# Mutating a minibinder against a DjlA N-terminal domain-containing protein

Target, a co-chaperone DjlA N-terminal domain-containing protein from Pseudomonadota: MLNELNNFLSSIIAPAETESRKEHTLQVATAVLLIEVMRSDADEAVQEQAAIMEILKQRFCLTDAEVVQLTERGRRTASAANDFHQFTSLINRELKVSEKVRIIEYMWQVAYADGKISAHENHLMRKIADLLYISHGDYIAAKMRAKPAELK

Starting design, a 69-residue minibinder: SDELEELFEQLFSIIRRFLRYLQQLFQLLESGKASKEEIEAVIKSLKELSGHIPKTIGKIIEQIIKEAQ

Predicted complex (target, then binder):
């Protein structure tokens, strides 16, 4: 019984293995970019960490265990990386423009989580947006959508 | 639409992972050596993913209605 169920499940799951690997790589790249926004501020506040985990959990429909593992993987990956090109290149290859603009919006949500945006955060956001080929109009629009209602 | 494609991709991802956790549960039960904690962790993951399924289907239906207008 269980062995027959395992064989049946494998027949359904196996065709999706390439999609699963692409999805995981995209999750890590997205997590790295969000973590870099948090690390660009001298105060890595609990609010920014909570925002990152909630964004990732909702964007990728993750379990609590999955988002913890992804965030830890993202931190290790960000610490090991020399620059952002490997992550932005992956995102450019795998995502449509609307999805890339959504990532910029998420990065702004993290930046806003603990207050006003620093000059360093603004420079980071522009650098990443340039690497993702985000138009100035889309960049400003994503920033405005992410801005908390009380700051508008 | 890009929005519907993204939502369907999310739904397929949830279902794929649900089936993978279900397969993991069957493997743990078949082994006879899995701890109670291991089994409970997999069951917890299954329950969390099952909660995403109706939410994502709801979003798909809402998006279809929006695009039909």
């Amino acid at each position: 019984m269980l062995n027959e169920l395992n064989n049946f499940l494998s027949s359904i799951i196996a065709p999706a293995e390439t999609e699963s690997r692409k999805e995981h790589t995209l999750q890590v790249a997205t997590a790295v970019l969000l973590i870099e926004v948090m690390r660009s501020d001298a105060d890595e506040a609990v609010q920014e960490q909570a925002a990152i985990m909630e964004i990732l959990k909702q964007r990728f429909c993750l379990t609590d265990a999955e988002v913890v593992q992804l965030t830890e993987r993202g931190r290790r990956t960000a610490s090991a990386a020399n620059d952002f090109h490997q992550f932005t290149s992956l995102i450019n290859r795998e995502l449509k423009v609307s999805e890339k603009v959504r990532i910029i919006e998420y990065m702004w949500q993290v930046a806003y989580a603990d207050g006003k945006i620093s000059a360093h955060e603004n420079h980071l956001m522009r650098k990443i947006a340039d690497l993702l080929y985000i138009s100035h109009g889309d960049y400003i629009a994503a920033k405005m959508r992410a801005k908390p209602a009380e700051l508008k | 639409s890009d929005e519907l494609e993204e939502l369907f991709e999310q739904l397929f991802s949830i279902i794929r992972r649900f089936l993978r956790y279900l397969q993991q549960l069957f493997q743990l039960l078949e082994s006879g050596k899995a701890s109670k904690e291991e089994i409970e962790a997999v069951i917890k993951s299954l329950k969390e993913l099952s909660g995403h399924i109706p939410k994502t289907i709801g979003k798909i239906i809402e998006q279809i209605i929006k695009e039909a207008q």

The site on the target included a helix with a hydrophobic face (L2, L5, L9, I13), a stretch around a loop (R59 to E66), and charged residues such as E23, K96 and E99. The binder met it with helices 1 and 2. None of these binders was made or assayed, so all structures and outcomes are predictions. Each step mutated the best design so far, called the reference.

## 1. Positions 17 and 49

Introducing R to K at position 17 and L to Y at position 49 sharply lowered the predicted affinity. In helix 1, R17 had hydrogen-bonded to the backbone of target F60 and C61 and formed a salt bridge with E66. In helix 2, L49 had rested against target T63. The variant could not be placed reliably, leaving the effects of the shorter cation and the larger ring unresolved.

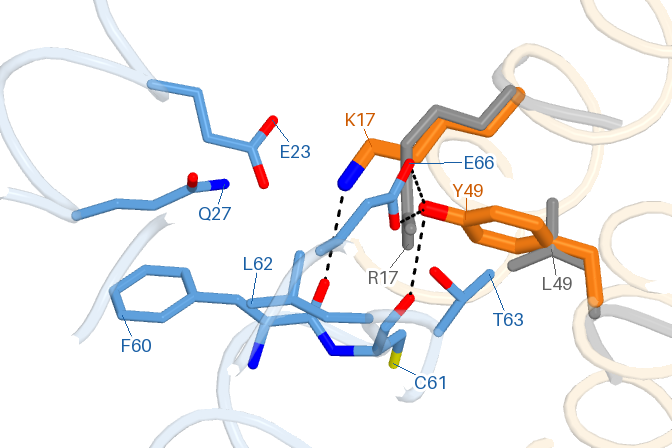
R to K at position 17 and L to Y at position 49 near target F60 to T63 and E66, with old side chains gray, new ones orange and target residues blue. These views use one predicted model apiece and draw its polar contacts as dashes; the description keeps to bonds found in a majority of the models.

## 2. Positions 9, 23 and 48

In this model, E to R at position 9, Q to K at position 23 and E to Q at position 48 left binding about the same. R9 removed a like-charge pairing with target E99 but only grazed E19. Like the glutamine, K23 lay against target L9 and I13 and hydrogen-bonded to S10. Q48 replaced a like-charge approach to target D64 with a hydrogen bond, while binder K44 lost its salt bridge to D64. Gains and losses may have cancelled, and the reference stood.

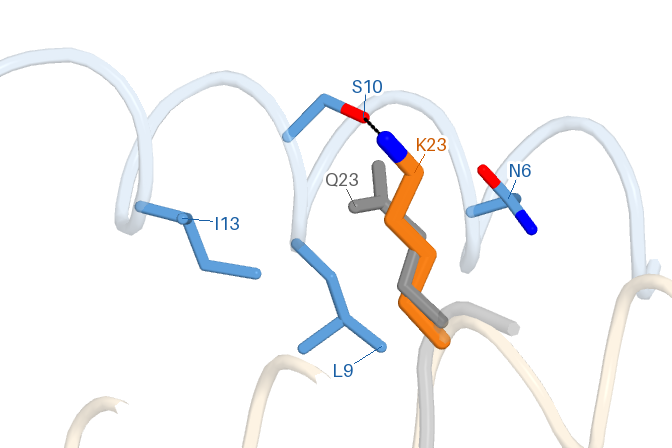
Q to K at position 23, beside target N6, L9, S10 and I13.

## 3. Positions 22 and 48

Benchmarked against the reference, the variant with L to V at position 22 and E to W at position 48 ranked lower for predicted binding. L22 had contacted target L9, while E48 had lain against T63 and D64 and hydrogen-bonded to the D64 backbone. No dependable pose emerged. Valine may have been too short, or tryptophan too bulky for the polar loop.

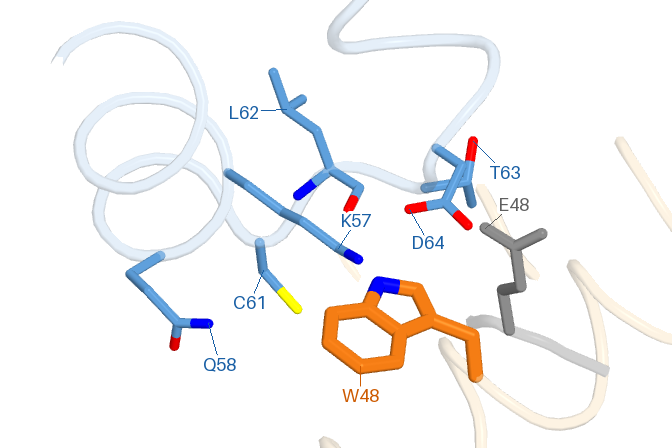
E to W at position 48, near target C61 to D64.

## 4. Position 27

Q to E at position 27 seemed to leave the modelled affinity where it was. Both side chains only brushed target N6, so the added charge probably had little to act on. The mutation was not kept.

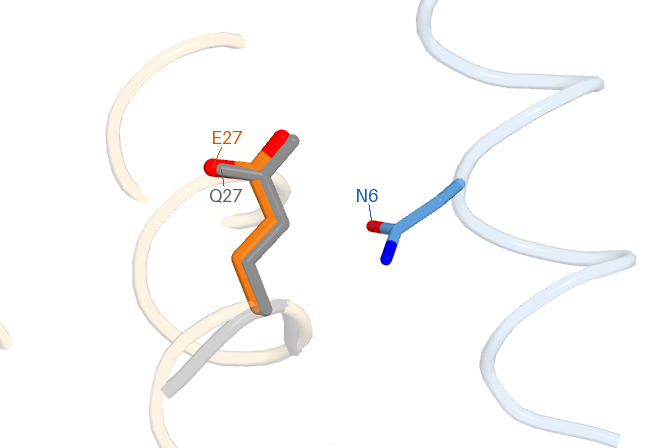
Q to E at position 27, beside target N6.

## 5. Position 17

If tested, R to A at position 17 would be expected to fall far behind the reference. Alanine could neither reach the backbone of target F60 and C61 nor pair with E66, and the binding pose became uncertain. This single mutation suggested that the arginine anchored the binder to the loop.

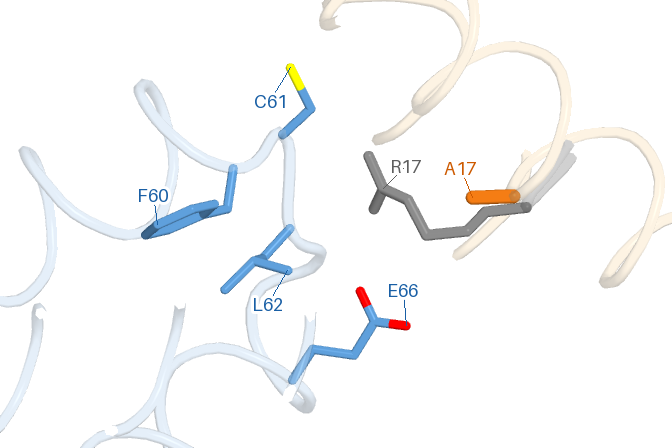
R to A at position 17, near target F60, C61, L62 and E66.

## 6. Positions 17, 20 and 56

Introducing R to F at position 17, R to M at position 20 and T to Y at position 56 greatly reduced the predicted affinity. R20 had contacted target I13 and paired with target E17, whereas T56 had hardly reached C61. The variant had no trustworthy pose. Phenylalanine lacks the charge and hydrogen-bond donors of R17, which may have been enough to cause the loss, although the other mutations could have contributed.

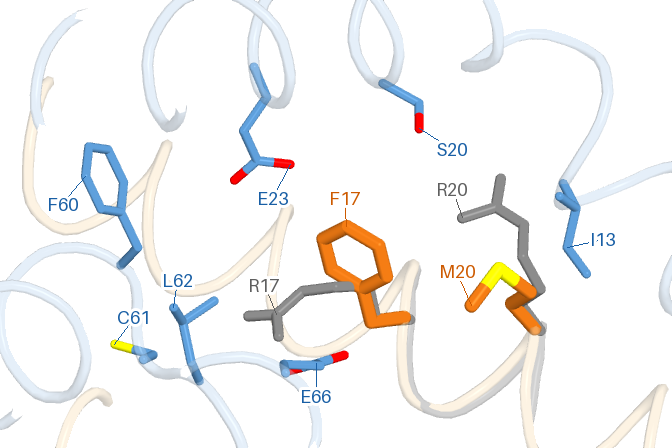
R to F at position 17 and R to M at position 20, overlaid on the earlier design's pose near target I13, E23, F60, C61 and E66.

## 7. Position 14

In this model, I to Y at position 14 left the binder far worse at binding. I14, in helix 1, had sat against target C61, and the tyrosine variant could not be positioned with confidence. A large ring with a hydroxyl probably fitted poorly where a compact, branched side chain had met the loop.

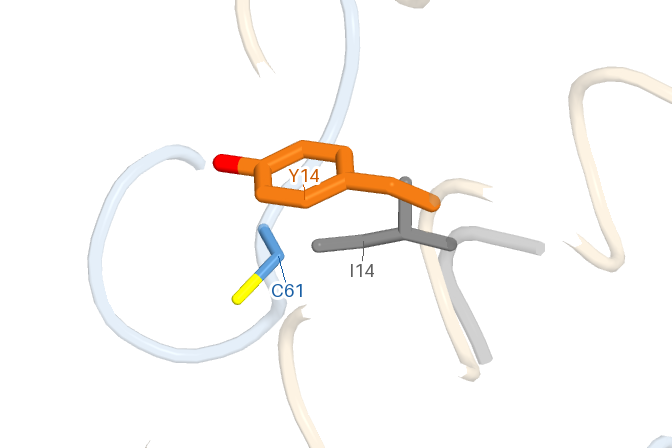
I to Y at position 14, beside target C61.

## 8. Positions 19 and 29

The variant with L to I at position 19 and L to F at position 29 ranked level with the reference for predicted binding. I19 kept the contact with target I13 and added L9, but binder L22 lost L9 and Q23 lost I13. L29 had skimmed target L2, and F29 made no lasting contact. Packing appeared to have been redistributed without net gain, and neither mutation was retained.

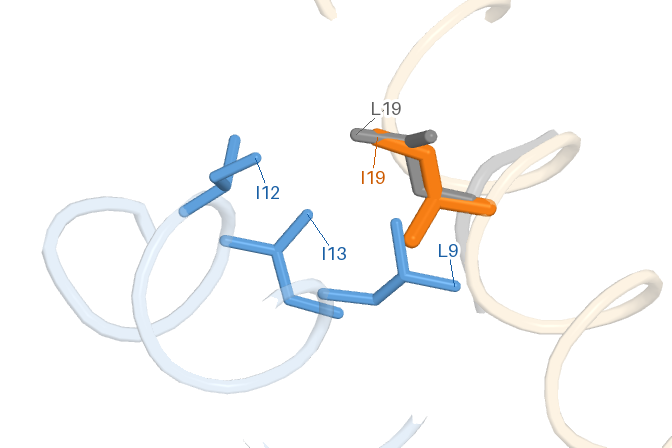
L to I at position 19, beside target L9, I12 and I13.

## 9. Position 19

L to V at position 19 seemed to leave the computed affinity unchanged. V19 touched target L9 and I13, and binder R16 gained I13, while L22 and Q23 again lost their respective contacts with L9 and I13. This hydrophobic face apparently accepted aliphatic side chains of several shapes. The starting design remained the reference.

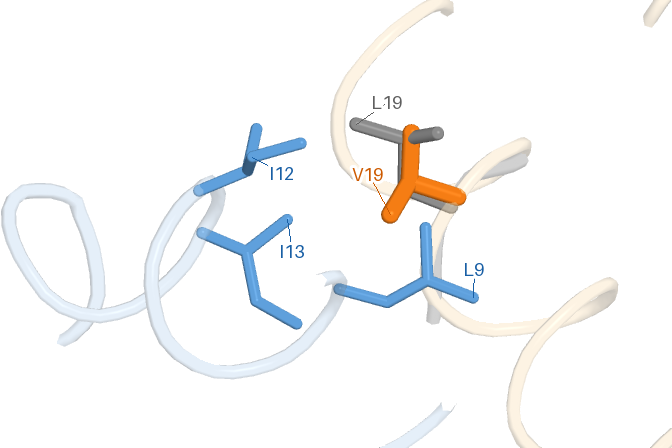
L to V at position 19, beside target L9, I12 and I13.

## 10. Positions 26, 48 and 52

If tested, F to V at position 26, E to Q at position 48 and H to N at position 52 should together come out ahead of the reference. V26 kept target L2 and L5 and exchanged L9 for N6, while binder Q23 and Q27 gained hydrogen bonds to N6. Q48 kept its bond to the target D64 backbone and replaced the like-charge pairing with a further hydrogen bond, although binder K44 lost its salt bridge there. N52 gave up the histidine's packing on target C61 and its bond to the L62 backbone.

Closer approach to N6 and reduced repulsion at D64 were plausible causes, but no mutation was isolated, and Q48 had also been present in the neutral step 2. All three were carried forward.

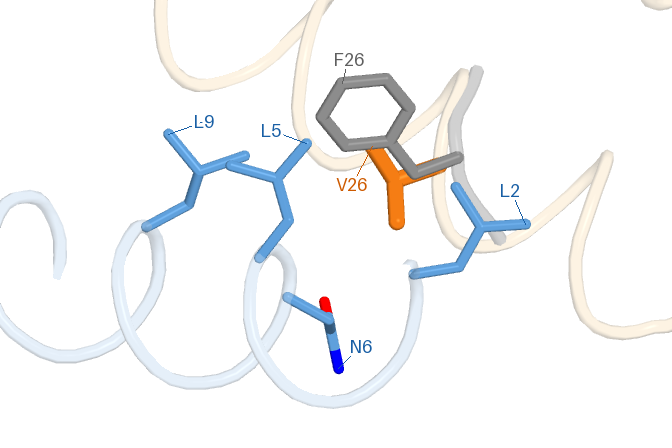
F to V at position 26, beside target L2, L5, N6 and L9.

## 11. Positions 14, 22 and 23

Introducing I to A at position 14, L to F at position 22 and Q to K at position 23 lowered the predicted affinity. A14 scarcely reached target C61, and binder Q10 also lost that contact, although N52 gained it. F22 still met target L9. K23 kept the hydrogen bond to target S10, but those from positions 23 and 27 to N6 disappeared. Looser packing around C61 was one possible cause.

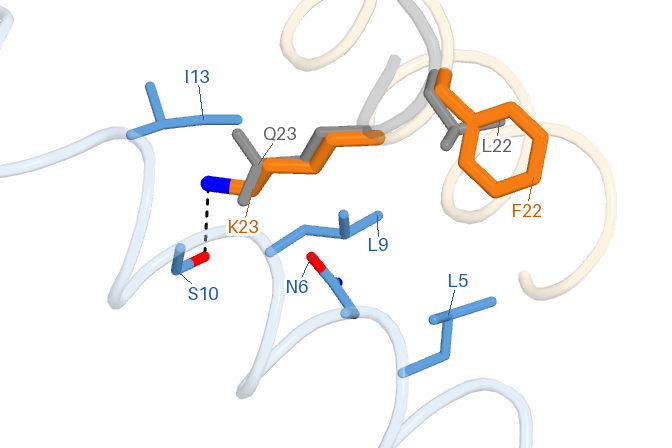
Q to K at position 23 and L to F at position 22, near target L5, N6, L9, S10 and I13.

## 12. Positions 17 and 19

In this model, R to Q at position 17 and L to H at position 19 made binding much poorer. No reliable complex was obtained. Glutamine can donate hydrogen bonds but cannot reproduce the R17 salt bridge to target E66. Histidine also introduced polarity where L19 had lain against target I12 and I13. Either change could have been responsible.

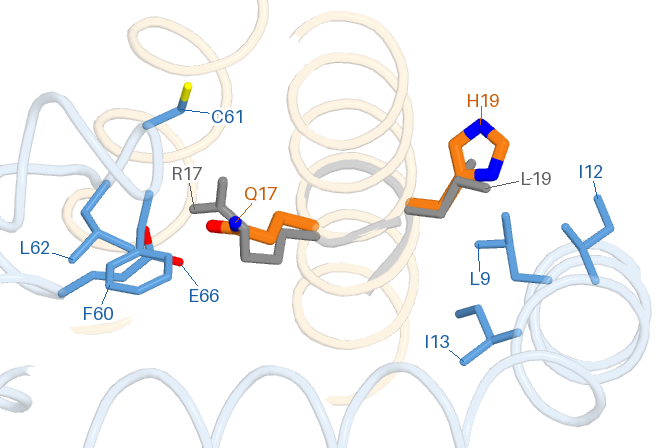
L to H at position 19 and R to Q at position 17, overlaid on the earlier design's pose near target I12, I13, F60, C61 and E66.

## 13. Positions 23 and 45

Against the reference, the variant with Q to K at position 23 and S to N at position 45 ranked higher for predicted binding. In helix 2, S45 had only grazed target T63, whereas the longer N45 packed against it and formed a hydrogen bond. K23 lay along target L9, S10 and I13 and kept the S10 hydrogen bond, while the bonds from positions 23 and 27 to N6 were lost. The T63 contact offered the simplest explanation, but N45 was never tried alone. This variant became the reference.

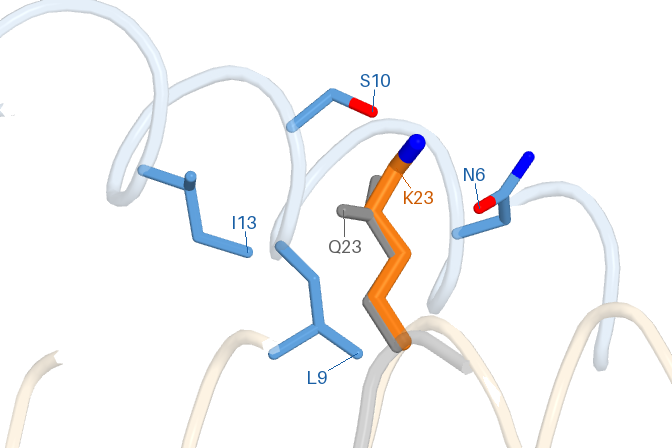
Q to K at position 23, beside target N6, L9, S10 and I13.

## 14. Positions 6, 16 and 23

Together, E to A at position 6, R to L at position 16 and K to E at position 23 seemed to leave the modelled affinity far lower. A6 lost the salt bridges to target R59 and R102. L16 contacted target I13 and A16 but could not keep the salt bridge to target E23. The binder's new E23 retained L9, I13 and the S10 hydrogen bond, and binder R20 gained contacts with target I13 and E17. Losing positive charge near the target's glutamates may have mattered, though the individual effects were not separated.

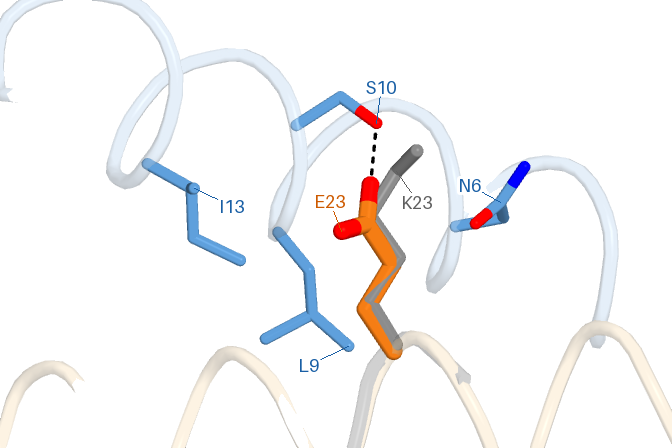
K to E at position 23, beside target N6, L9, S10 and I13.

## 15. Position 17

If tested alone, R to K at position 17 should trail the reference by a wide margin. Lysine preserved the charge, yet the pose was no longer well defined. Arginine's longer reach and flat guanidinium group were probably needed to engage the backbone of target F60 and C61 together with E66. This fitted every earlier substitution at this position.

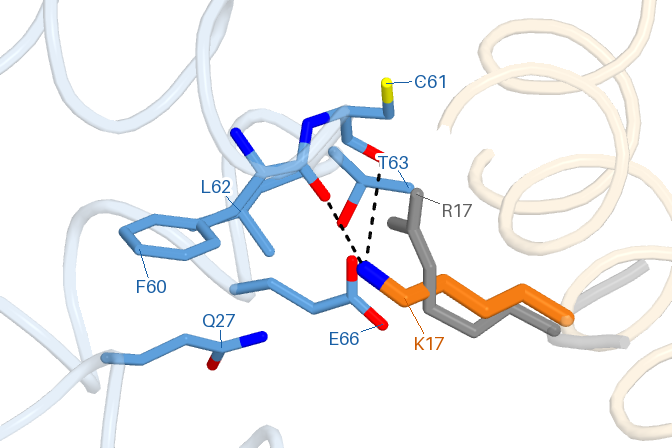
R to K at position 17, near target F60 to T63 and E66.

## 16. Position 6

Introducing E to L at position 6 raised the predicted affinity. E6, near the start of helix 1, had formed salt bridges with target R59 and R102, whereas L6 only brushed R59. The contacts did not explain the gain. Exposed salt bridges can contribute little once the cost of shedding water is paid, which may have applied here. The mutation was carried forward.

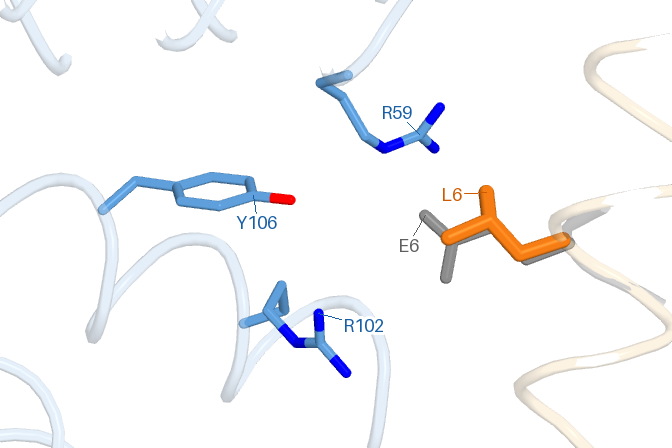
E to L at position 6, near target R59, R102 and Y106.

## 17. Positions 10, 14 and 30

In this model, Q to F at position 10, I to L at position 14 and E to H at position 30 left the binder much worse at binding. F10 lay against target R59 and C61 but could not make the glutamine's hydrogen bond to the R59 backbone. L14 still contacted target C61, and H30 kept L2 but lost N3. The missing backbone bond and the altered shape beside C61 were both possible causes, and the reference stood.

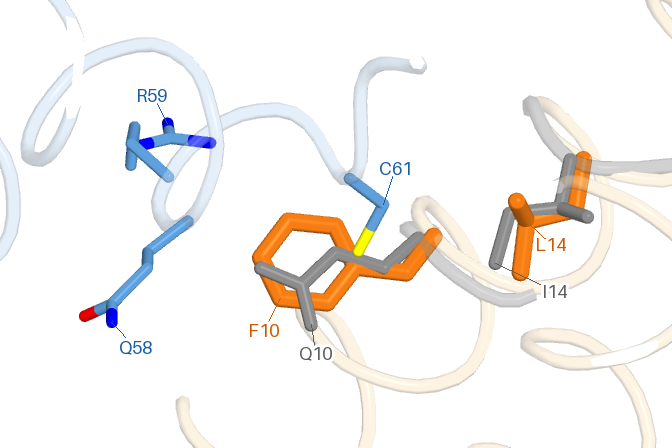
Q to F at position 10 and I to L at position 14, near target Q58, R59 and C61.

## The final design

The best design came from step 16: SDELELLFEQLFSIIRRFLRYLKQLVQLLESGKASKEEIEAVIKNLKQLSGNIPKTIGKIIEQIIKEAQ

It carried L6, K23, V26, N45, Q48 and N52. It ranked far above the starting design for predicted binding, and its interface was modelled with confidence.

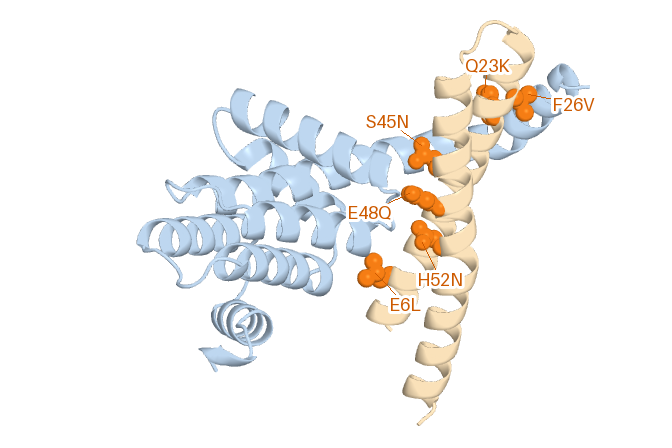
The final complex, with the target pale blue, the binder pale orange and the side chains that differ from the start as orange spheres.

## What this target wants from a binder

The predictions most clearly favored arginine at binder position 17, bridging the backbone of target F60 and C61 and the charge of E66. Even lysine could not replace it. Nearby, they favored I14 against target C61 and disfavored tyrosine there. Q10, bonded to the target R59 backbone, and R16, paired with target E23, also appeared worth keeping, although each was changed only in combination.

Along the target's hydrophobic helix, the predictions accepted leucine, isoleucine or valine at position 19, with L22, K23 and V26 completing the final contact surface. At target T63 and D64, the favored design offered the neutral amides N45 and Q48 alongside L49, with the amides supported only by combined mutations. Leucine was preferred to glutamate at position 6, so not every salt bridge was worth preserving. Overall, the predictions argued against replacing R17, crowding C61 with aromatic rings, or giving up hydrogen bonds to the target backbone from R59 to C61.